The target is small ribosomal subunit protein bS20 from Candidatus Komeilibacteria, and the binder is a nanobody of 121 residues.

Target sequence: MPHMKNAAKAQRKAVKASLRNTLMQRKIREIRKKAMRAITAKKRDEALKLYQELQQTVDKASKHNRFMKKNTAARYKSSLAKKIRALS

Starting nanobody: QVQLQESGGGLVQAGGSLRLSCTYSGQTSSIFTVGWFRQAPGKERETVATIIFAVELLQYADAVKGRFTISRDNAKDTVYLEMNSLKPEDTAVYYCASARRFSSGGEYDNWGQGTQVTVSS

Folding the sequences together gives this model.
């Protein structure tokens, strides 16, 4: 049973990082889903609040490309912004 | 933090035009929204027009739709209010303000000192 102390520490660090990634992806997915519901319901103020929440979340997730590529974060923000502008 | 300075106010005949400027400086990357507001003597301050930077969304009060235009020049760190077909009831002190966060109540963090617009008949 070699390296059990080092392997246990590495496993705990890997599990913690995986949980943070899963929680971050789930948060982004829920914000996007809520934003699309607000768009469909033509609730502009609600959509704007959700846009700001999305922006903060994806900017954090894409810092140093850690959990998300910067290109993906930019695409998510741009797509939602276009839909908000299209509300009449 | 964020500093705002209005200019372009003055006296104008009814039916005339003015363009107000709001130059912002400081931590300008934190700006989410810029708005133009006005307050006439004895009245509450009211929203005239807003621009939400990230979504490029423009909003106007009903009283100014079709006559006023809000715009942004990113190169000059300036938001404009182009006012056409001015009426005596447009007479007020005009303020620009910025907000870091969207709020349904329209809360703004930083305010300019205001510029007087007077429309004579």

The starting design sits against a helical face of the target. In its first binding loop, CDR1, Phe32 rests on the target's Tyr51 and Gln52. In CDR2, Ile52 meets Leu48, Ala54 meets Tyr51 and Leu57 meets Arg44, while Val55 lies against Leu48, Tyr51 and Ala81 and makes a backbone hydrogen bond to Arg85. In CDR3, Phe102 covers Asp45, Leu48 and Lys49. The target's Gln52 touches Arg101 and forms backbone hydrogen bonds with Arg100 and Phe102.

Residues are numbered sequentially along each chain, not by an antibody scheme. All structures and binding changes here are computed, not measured. Every edit is to the nanobody, and each round is built on and compared with the best design so far.

What does Phe32Ile/Val55Ala/Phe102Leu do across the three loops?

Result: The variant scores far below the starting design, with no reliable placement on the target. It removes the rings that lie on the target's Tyr51 and Leu48 and trims the valine between those residues. Lost nonpolar surface is a plausible cause, though no single edit can be blamed.

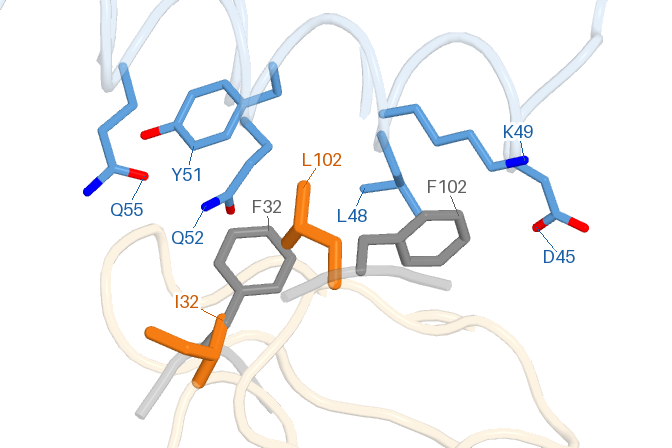
Phe102Leu and Phe32Ile are shown by the target's Leu48, Lys49, Tyr51 and Gln52, with old side chains gray, new ones orange and target residues blue. Dashes in these pictures mark polar contacts in a single prediction; some don't hold up in repeat predictions, and the text doesn't count them.

How does Phe32Leu/Gln59Tyr/Arg101Val fare?

Result: It ranks much lower, and its position is uncertain. Phe32 again loses its ring, valine cannot offer the target's Gln52 a side-chain hydrogen bond, and a bulky tyrosine replaces a glutamine that only grazes Arg44. Any of these could contribute.

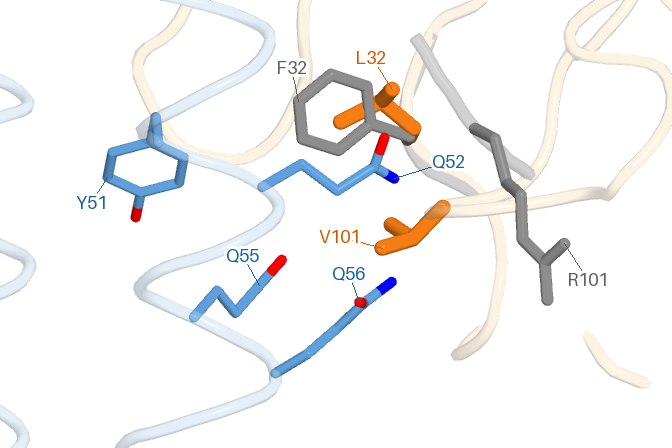
Phe32Leu and Arg101Val are overlaid on the earlier design's pose, near the target's Tyr51 and Gln52.

What happens with Leu57Ile/Arg101Leu?

Result: Predicted binding is far weaker, and no dependable complex emerges. Isoleucine branches closer to the backbone than leucine, which may alter the fit against the target's Arg44. The other edit again sets a nonpolar side chain beside the polar Gln52.

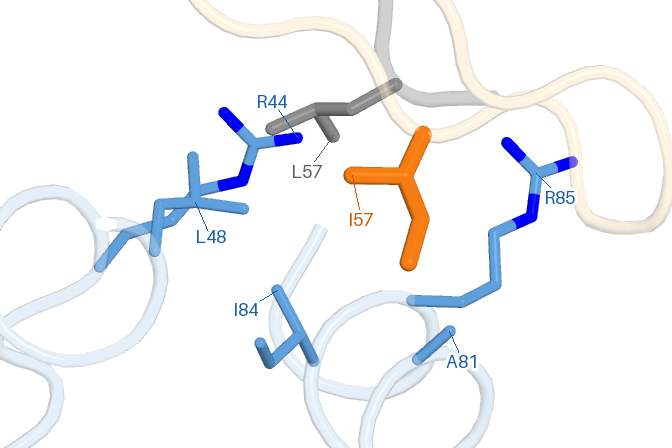
Leu57Ile is shown with the target's Arg44, Leu48 and Ile84.

Where does Ala54Leu/Arg101Thr/Ser104Gln land?

Result: It underperforms badly in silico and has no settled pose. Ala54 already touches the target's Tyr51, so leucine may lack room. The edits also shorten the side chain facing Gln52 and enlarge a serine that skims Asp45 and Lys49.

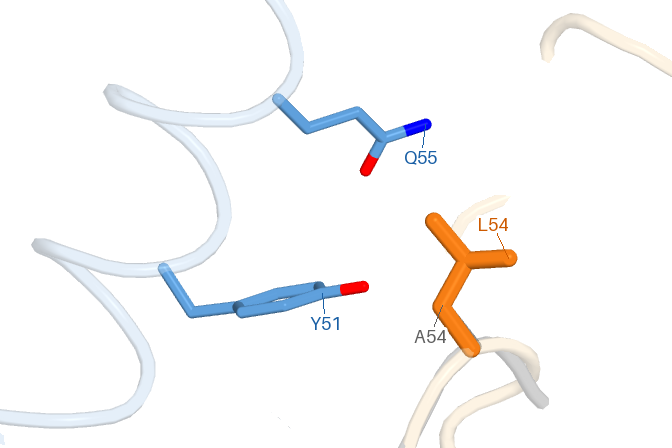
Ala54Leu appears beside the target's Tyr51 and Gln55.

And what of Ala54Val/Arg101Glu?

Result: This pair is predicted to diminish binding sharply, leaving the arrangement unclear. Even valine could crowd the target's Tyr51, but the charge reversal next to Gln52 is another possible cause.

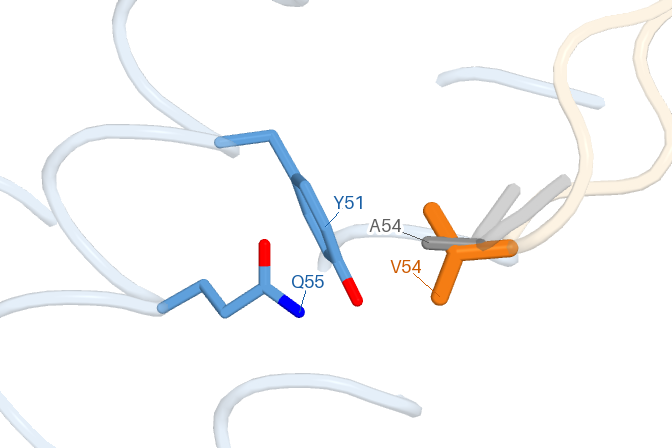
Ala54Val is drawn with the target's Tyr51 and Gln55.

What follows from Phe102Met/Ser104Ala, both in CDR3?

Result: The design scores well below the start and cannot be placed with confidence. Flexible methionine may not reproduce the ring's broad contact with the target's Asp45, Leu48 and Lys49. Ser104 contributes little contact, but the loss of its hydroxyl is not tested separately.

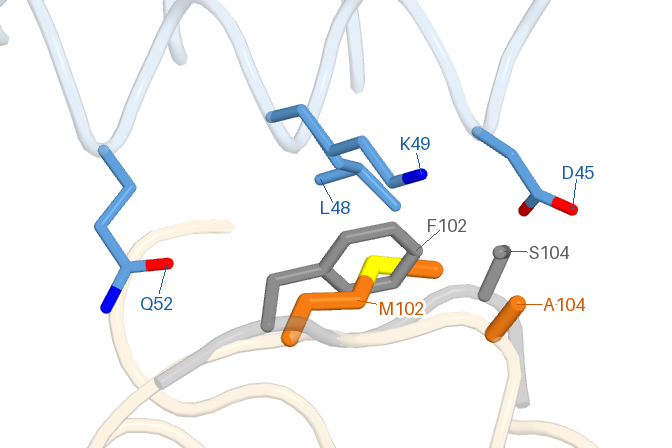
Phe102Met and Ser104Ala are shown near the target's Asp45, Leu48, Lys49 and Gln52.

How does Thr33Ile/Phe102Pro compare?

Result: It ranks far lower, with no trustworthy pose. Proline constrains the backbone and has no amide hydrogen, which could disturb the backbone hydrogen bond to the target's Gln52. Thr33 makes no lasting target contact, so any effect there is probably indirect.

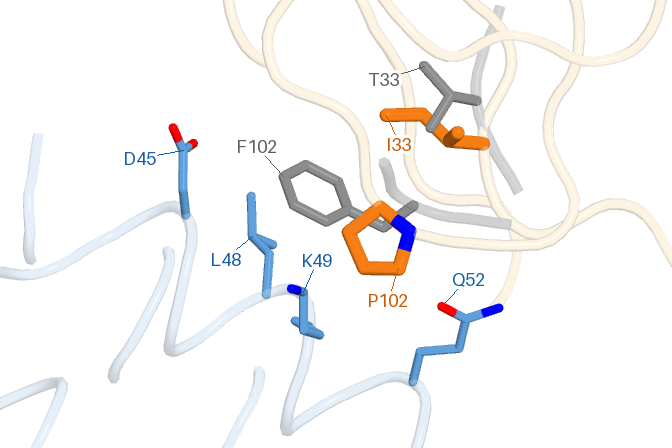
Phe102Pro and Thr33Ile appear with the target's Asp45, Leu48, Lys49 and Gln52.

What does Ile52Thr/Gln59Asp do in CDR2?

Result: It outperforms the start in silico, and both edits are carried forward. Where Gln59 only brushed the target's Arg44, negatively charged Asp59 forms a salt bridge with it. The smaller Thr52 keeps just a light touch on Leu48, while Val55 gains contact with Ile84. The charge pairing is an appealing explanation, but the edits are not separated.

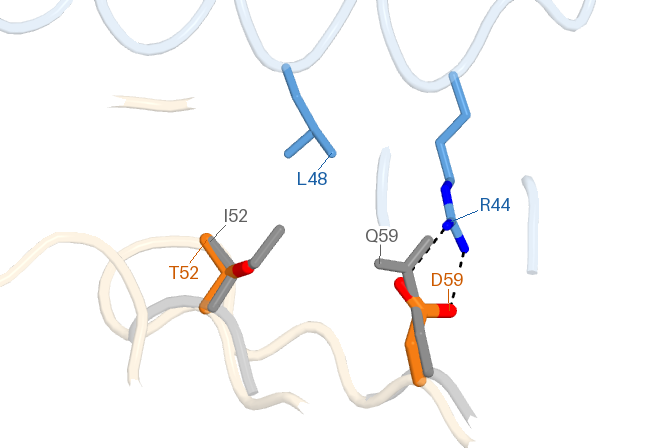
Gln59Asp and Ile52Thr are shown with the target's Arg44 and Leu48.

What comes of Asp59Asn/Phe102Ile?

Result: The variant is predicted to bind much more weakly than the best design so far, and its placement is unresolved. Asparagine resembles aspartate in shape but lacks the charge for a salt bridge to the target's Arg44. Isoleucine also removes the ring over Leu48 and Lys49, so either loss may matter.

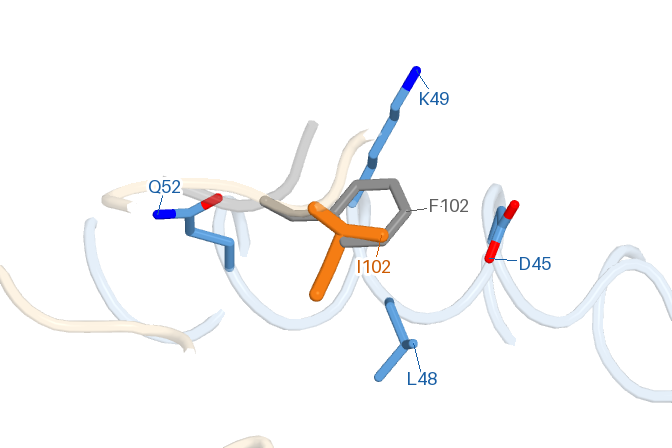
Phe102Ile is drawn against the target's Asp45, Leu48, Lys49 and Gln52.

How does the design respond to Thr52Arg/Leu57Trp/Arg100Tyr?

Result: Its rank drops steeply, and no clear binding mode remains. Arginine puts bulk and charge by the target's nonpolar Leu48, and tryptophan may be too large where Leu57 now meets Arg44 and Leu48. Arg100 bonds to Gln52 through the backbone, so that contact says little about tyrosine.

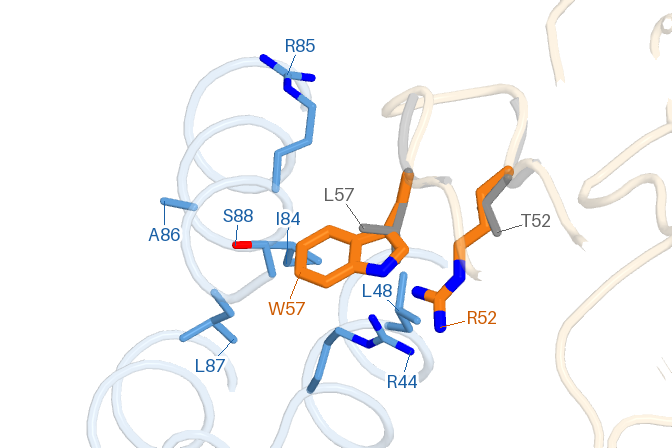
Leu57Trp and Thr52Arg are overlaid on the earlier design's pose, near the target's Arg44, Leu48 and Ile84.

What about Leu57Phe/Arg101Asn/Phe102Gln?

Result: It scores above the best design so far and takes its place. Phe57 keeps leucine's contacts with the target's Arg44 and Leu48 and extends to Ile84, Leu87 and Ser88, a largely nonpolar patch suited to a ring. Asn101 hydrogen-bonds to Gln52, which Arg101 was by now only grazing, and Thr52 settles against Leu48.

Gln102 loses the Asp45 contact but retains Leu48, Lys49 and the backbone bond to Gln52. A ring is therefore not essential there in this setting, although gains elsewhere could hide a cost.

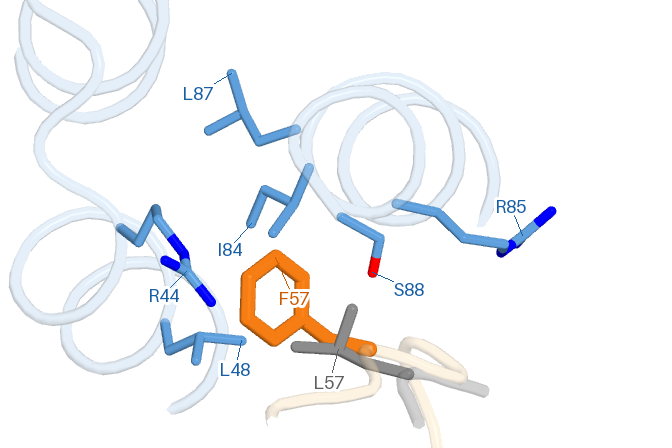
Leu57Phe is shown with the target's Arg44, Leu48, Ile84, Leu87 and Ser88.

What is the effect of Thr52Lys/Phe57Tyr?

Result: The pair is predicted to diminish binding greatly, with no convincing pose. Lysine brings another long, positive side chain to the target's Leu48. Tyrosine adds a hydroxyl that may find neither space nor a partner near Ile84 and Leu87.

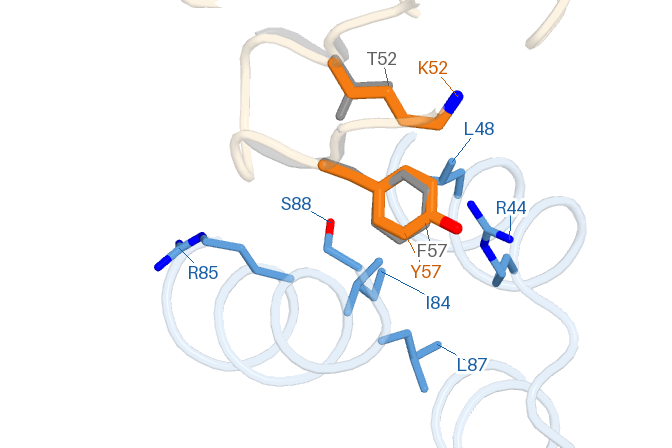
Phe57Tyr and Thr52Lys are overlaid on the earlier design's pose, by the target's Leu48, Ile84 and Leu87.

How does Ala54Leu/Ser103Pro turn out?

Result: It falls far below the best design so far in rank, and its orientation is uncertain. Each enlargement of Ala54 has accompanied a large drop, consistent with tight space against the target's Tyr51. None comes alone, however, and proline could reshape CDR3 even though Ser103 has no stable target contact.

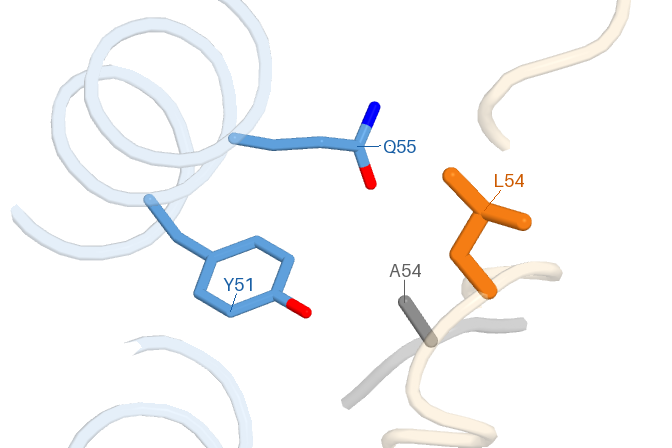
Ala54Leu is shown next to the target's Tyr51 and Gln55.

What happens with Thr33Gln/Gln102Phe?

Result: This design is predicted to bind more tightly, and both edits stay. The restored Phe102 regains the target's Asp45 while keeping Leu48, Lys49 and the backbone bond to Gln52, suggesting that a flat ring covers this stretch better. The nanobody's Glu56 also gains a salt bridge to Arg85. Position 33 has no persistent target contact before or after, so contacts do not reveal its role.

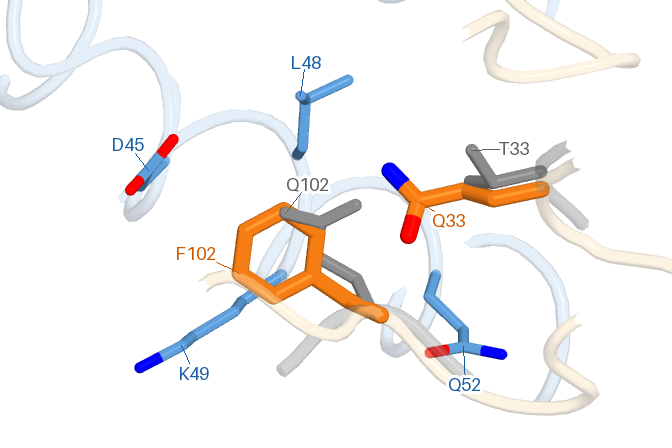
Gln102Phe and Thr33Gln appear with the target's Asp45, Leu48, Lys49 and Gln52.

Where does Phe32Glu/Thr52Leu leave the design?

Result: It underperforms by a wide margin in silico, without a reliable pose. Glutamate substitutes a charge for the ring on the target's Tyr51 and Gln52. Leucine may fit differently against Leu48, though the starting isoleucine shows that this position can hold a nonpolar residue of that size.

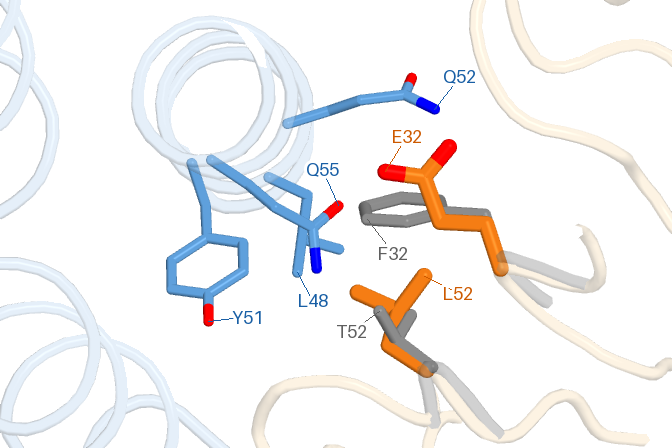
Phe32Glu and Thr52Leu are overlaid on the earlier design's pose, near the target's Leu48, Tyr51 and Gln52.

What does Asn101Arg/Phe102Tyr bring?

Result: It ranks lower than the best design so far. Tyr102 keeps the ring's contacts and adds a hydrogen bond to the target's Asp45, but Arg101 gives up asparagine's hydrogen bond and close fit to Gln52. That loss may outweigh the gain, or the hydroxyl may carry a cost of its own.

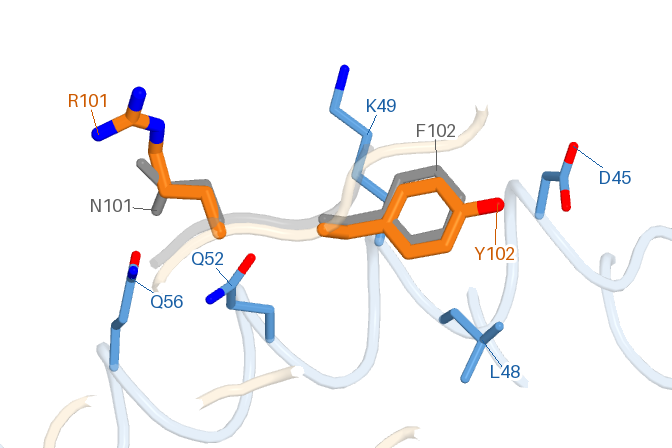
Phe102Tyr and Asn101Arg are drawn with the target's Asp45, Lys49 and Gln52.

How does Val55Ile/Phe57Leu/Leu58Met fare?

Result: Predicted binding is much weaker. Leu57 holds the target's Arg44 and Leu48 but no longer reaches Ile84, Leu87 or Ser88. Ile55 loses Leu48, and Met58 loses leucine's faint touch on Ser88. The Thr52 contact with Leu48 and the Glu56 salt bridge to Arg85 also disappear, suggesting that CDR2 as a whole sits less snugly.

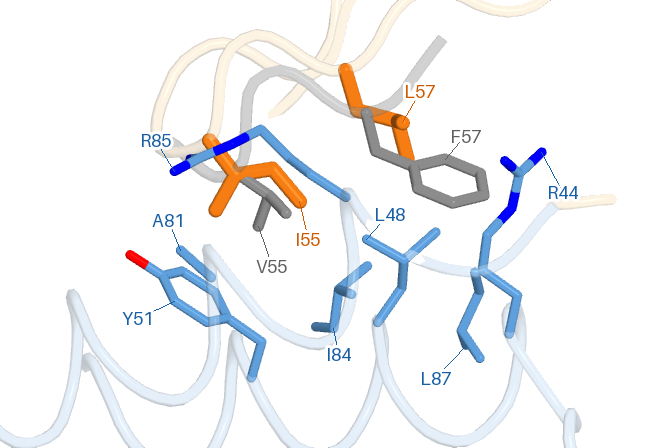
Val55Ile and Phe57Leu are shown with the target's Leu48, Tyr51, Ile84 and Leu87.

The best design overall is the one made by Thr33Gln/Gln102Phe. It differs from the start by Thr33Gln/Ile52Thr/Leu57Phe/Gln59Asp/Arg101Asn and ranks far higher, though its predicted interface is only moderately confident.

Final nanobody: QVQLQESGGGLVQAGGSLRLSCTYSGQTSSIFQVGWFRQAPGKERETVATITFAVEFLDYADAVKGRFTISRDNAKDTVYLEMNSLKPEDTAVYYCASARNFSSGGEYDNWGQGTQVTVSS

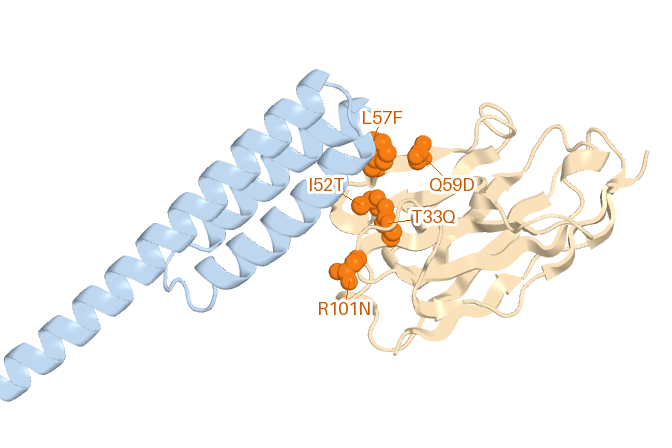
The whole final complex is shown with the target pale blue, the nanobody pale orange and side chains that differ from the start as orange spheres.

So what does this target want from a binder? The predictions favor close, mostly nonpolar coverage of its Leu48, Tyr51, Ile84 and Leu87. On the nanobody, that means phenylalanine at 32, 57 and 102, with compact Thr52, Ala54 and Val55 among them. They also favor acidic partners for the target's arginines, Asp59 for Arg44 and Glu56 for Arg85. The target's Gln52 is best served by the short amide of Asn101 and by backbone hydrogen bonds at 100 and 102.

The predictions disfavor losing the ring at 32, long positive side chains at 52, extra bulk at 54 or 55, tryptophan or tyrosine at 57, loss of the charge at 59, and aliphatic residues or proline at 102. Since every round combines edits, these preferences are inferences from groups of changes.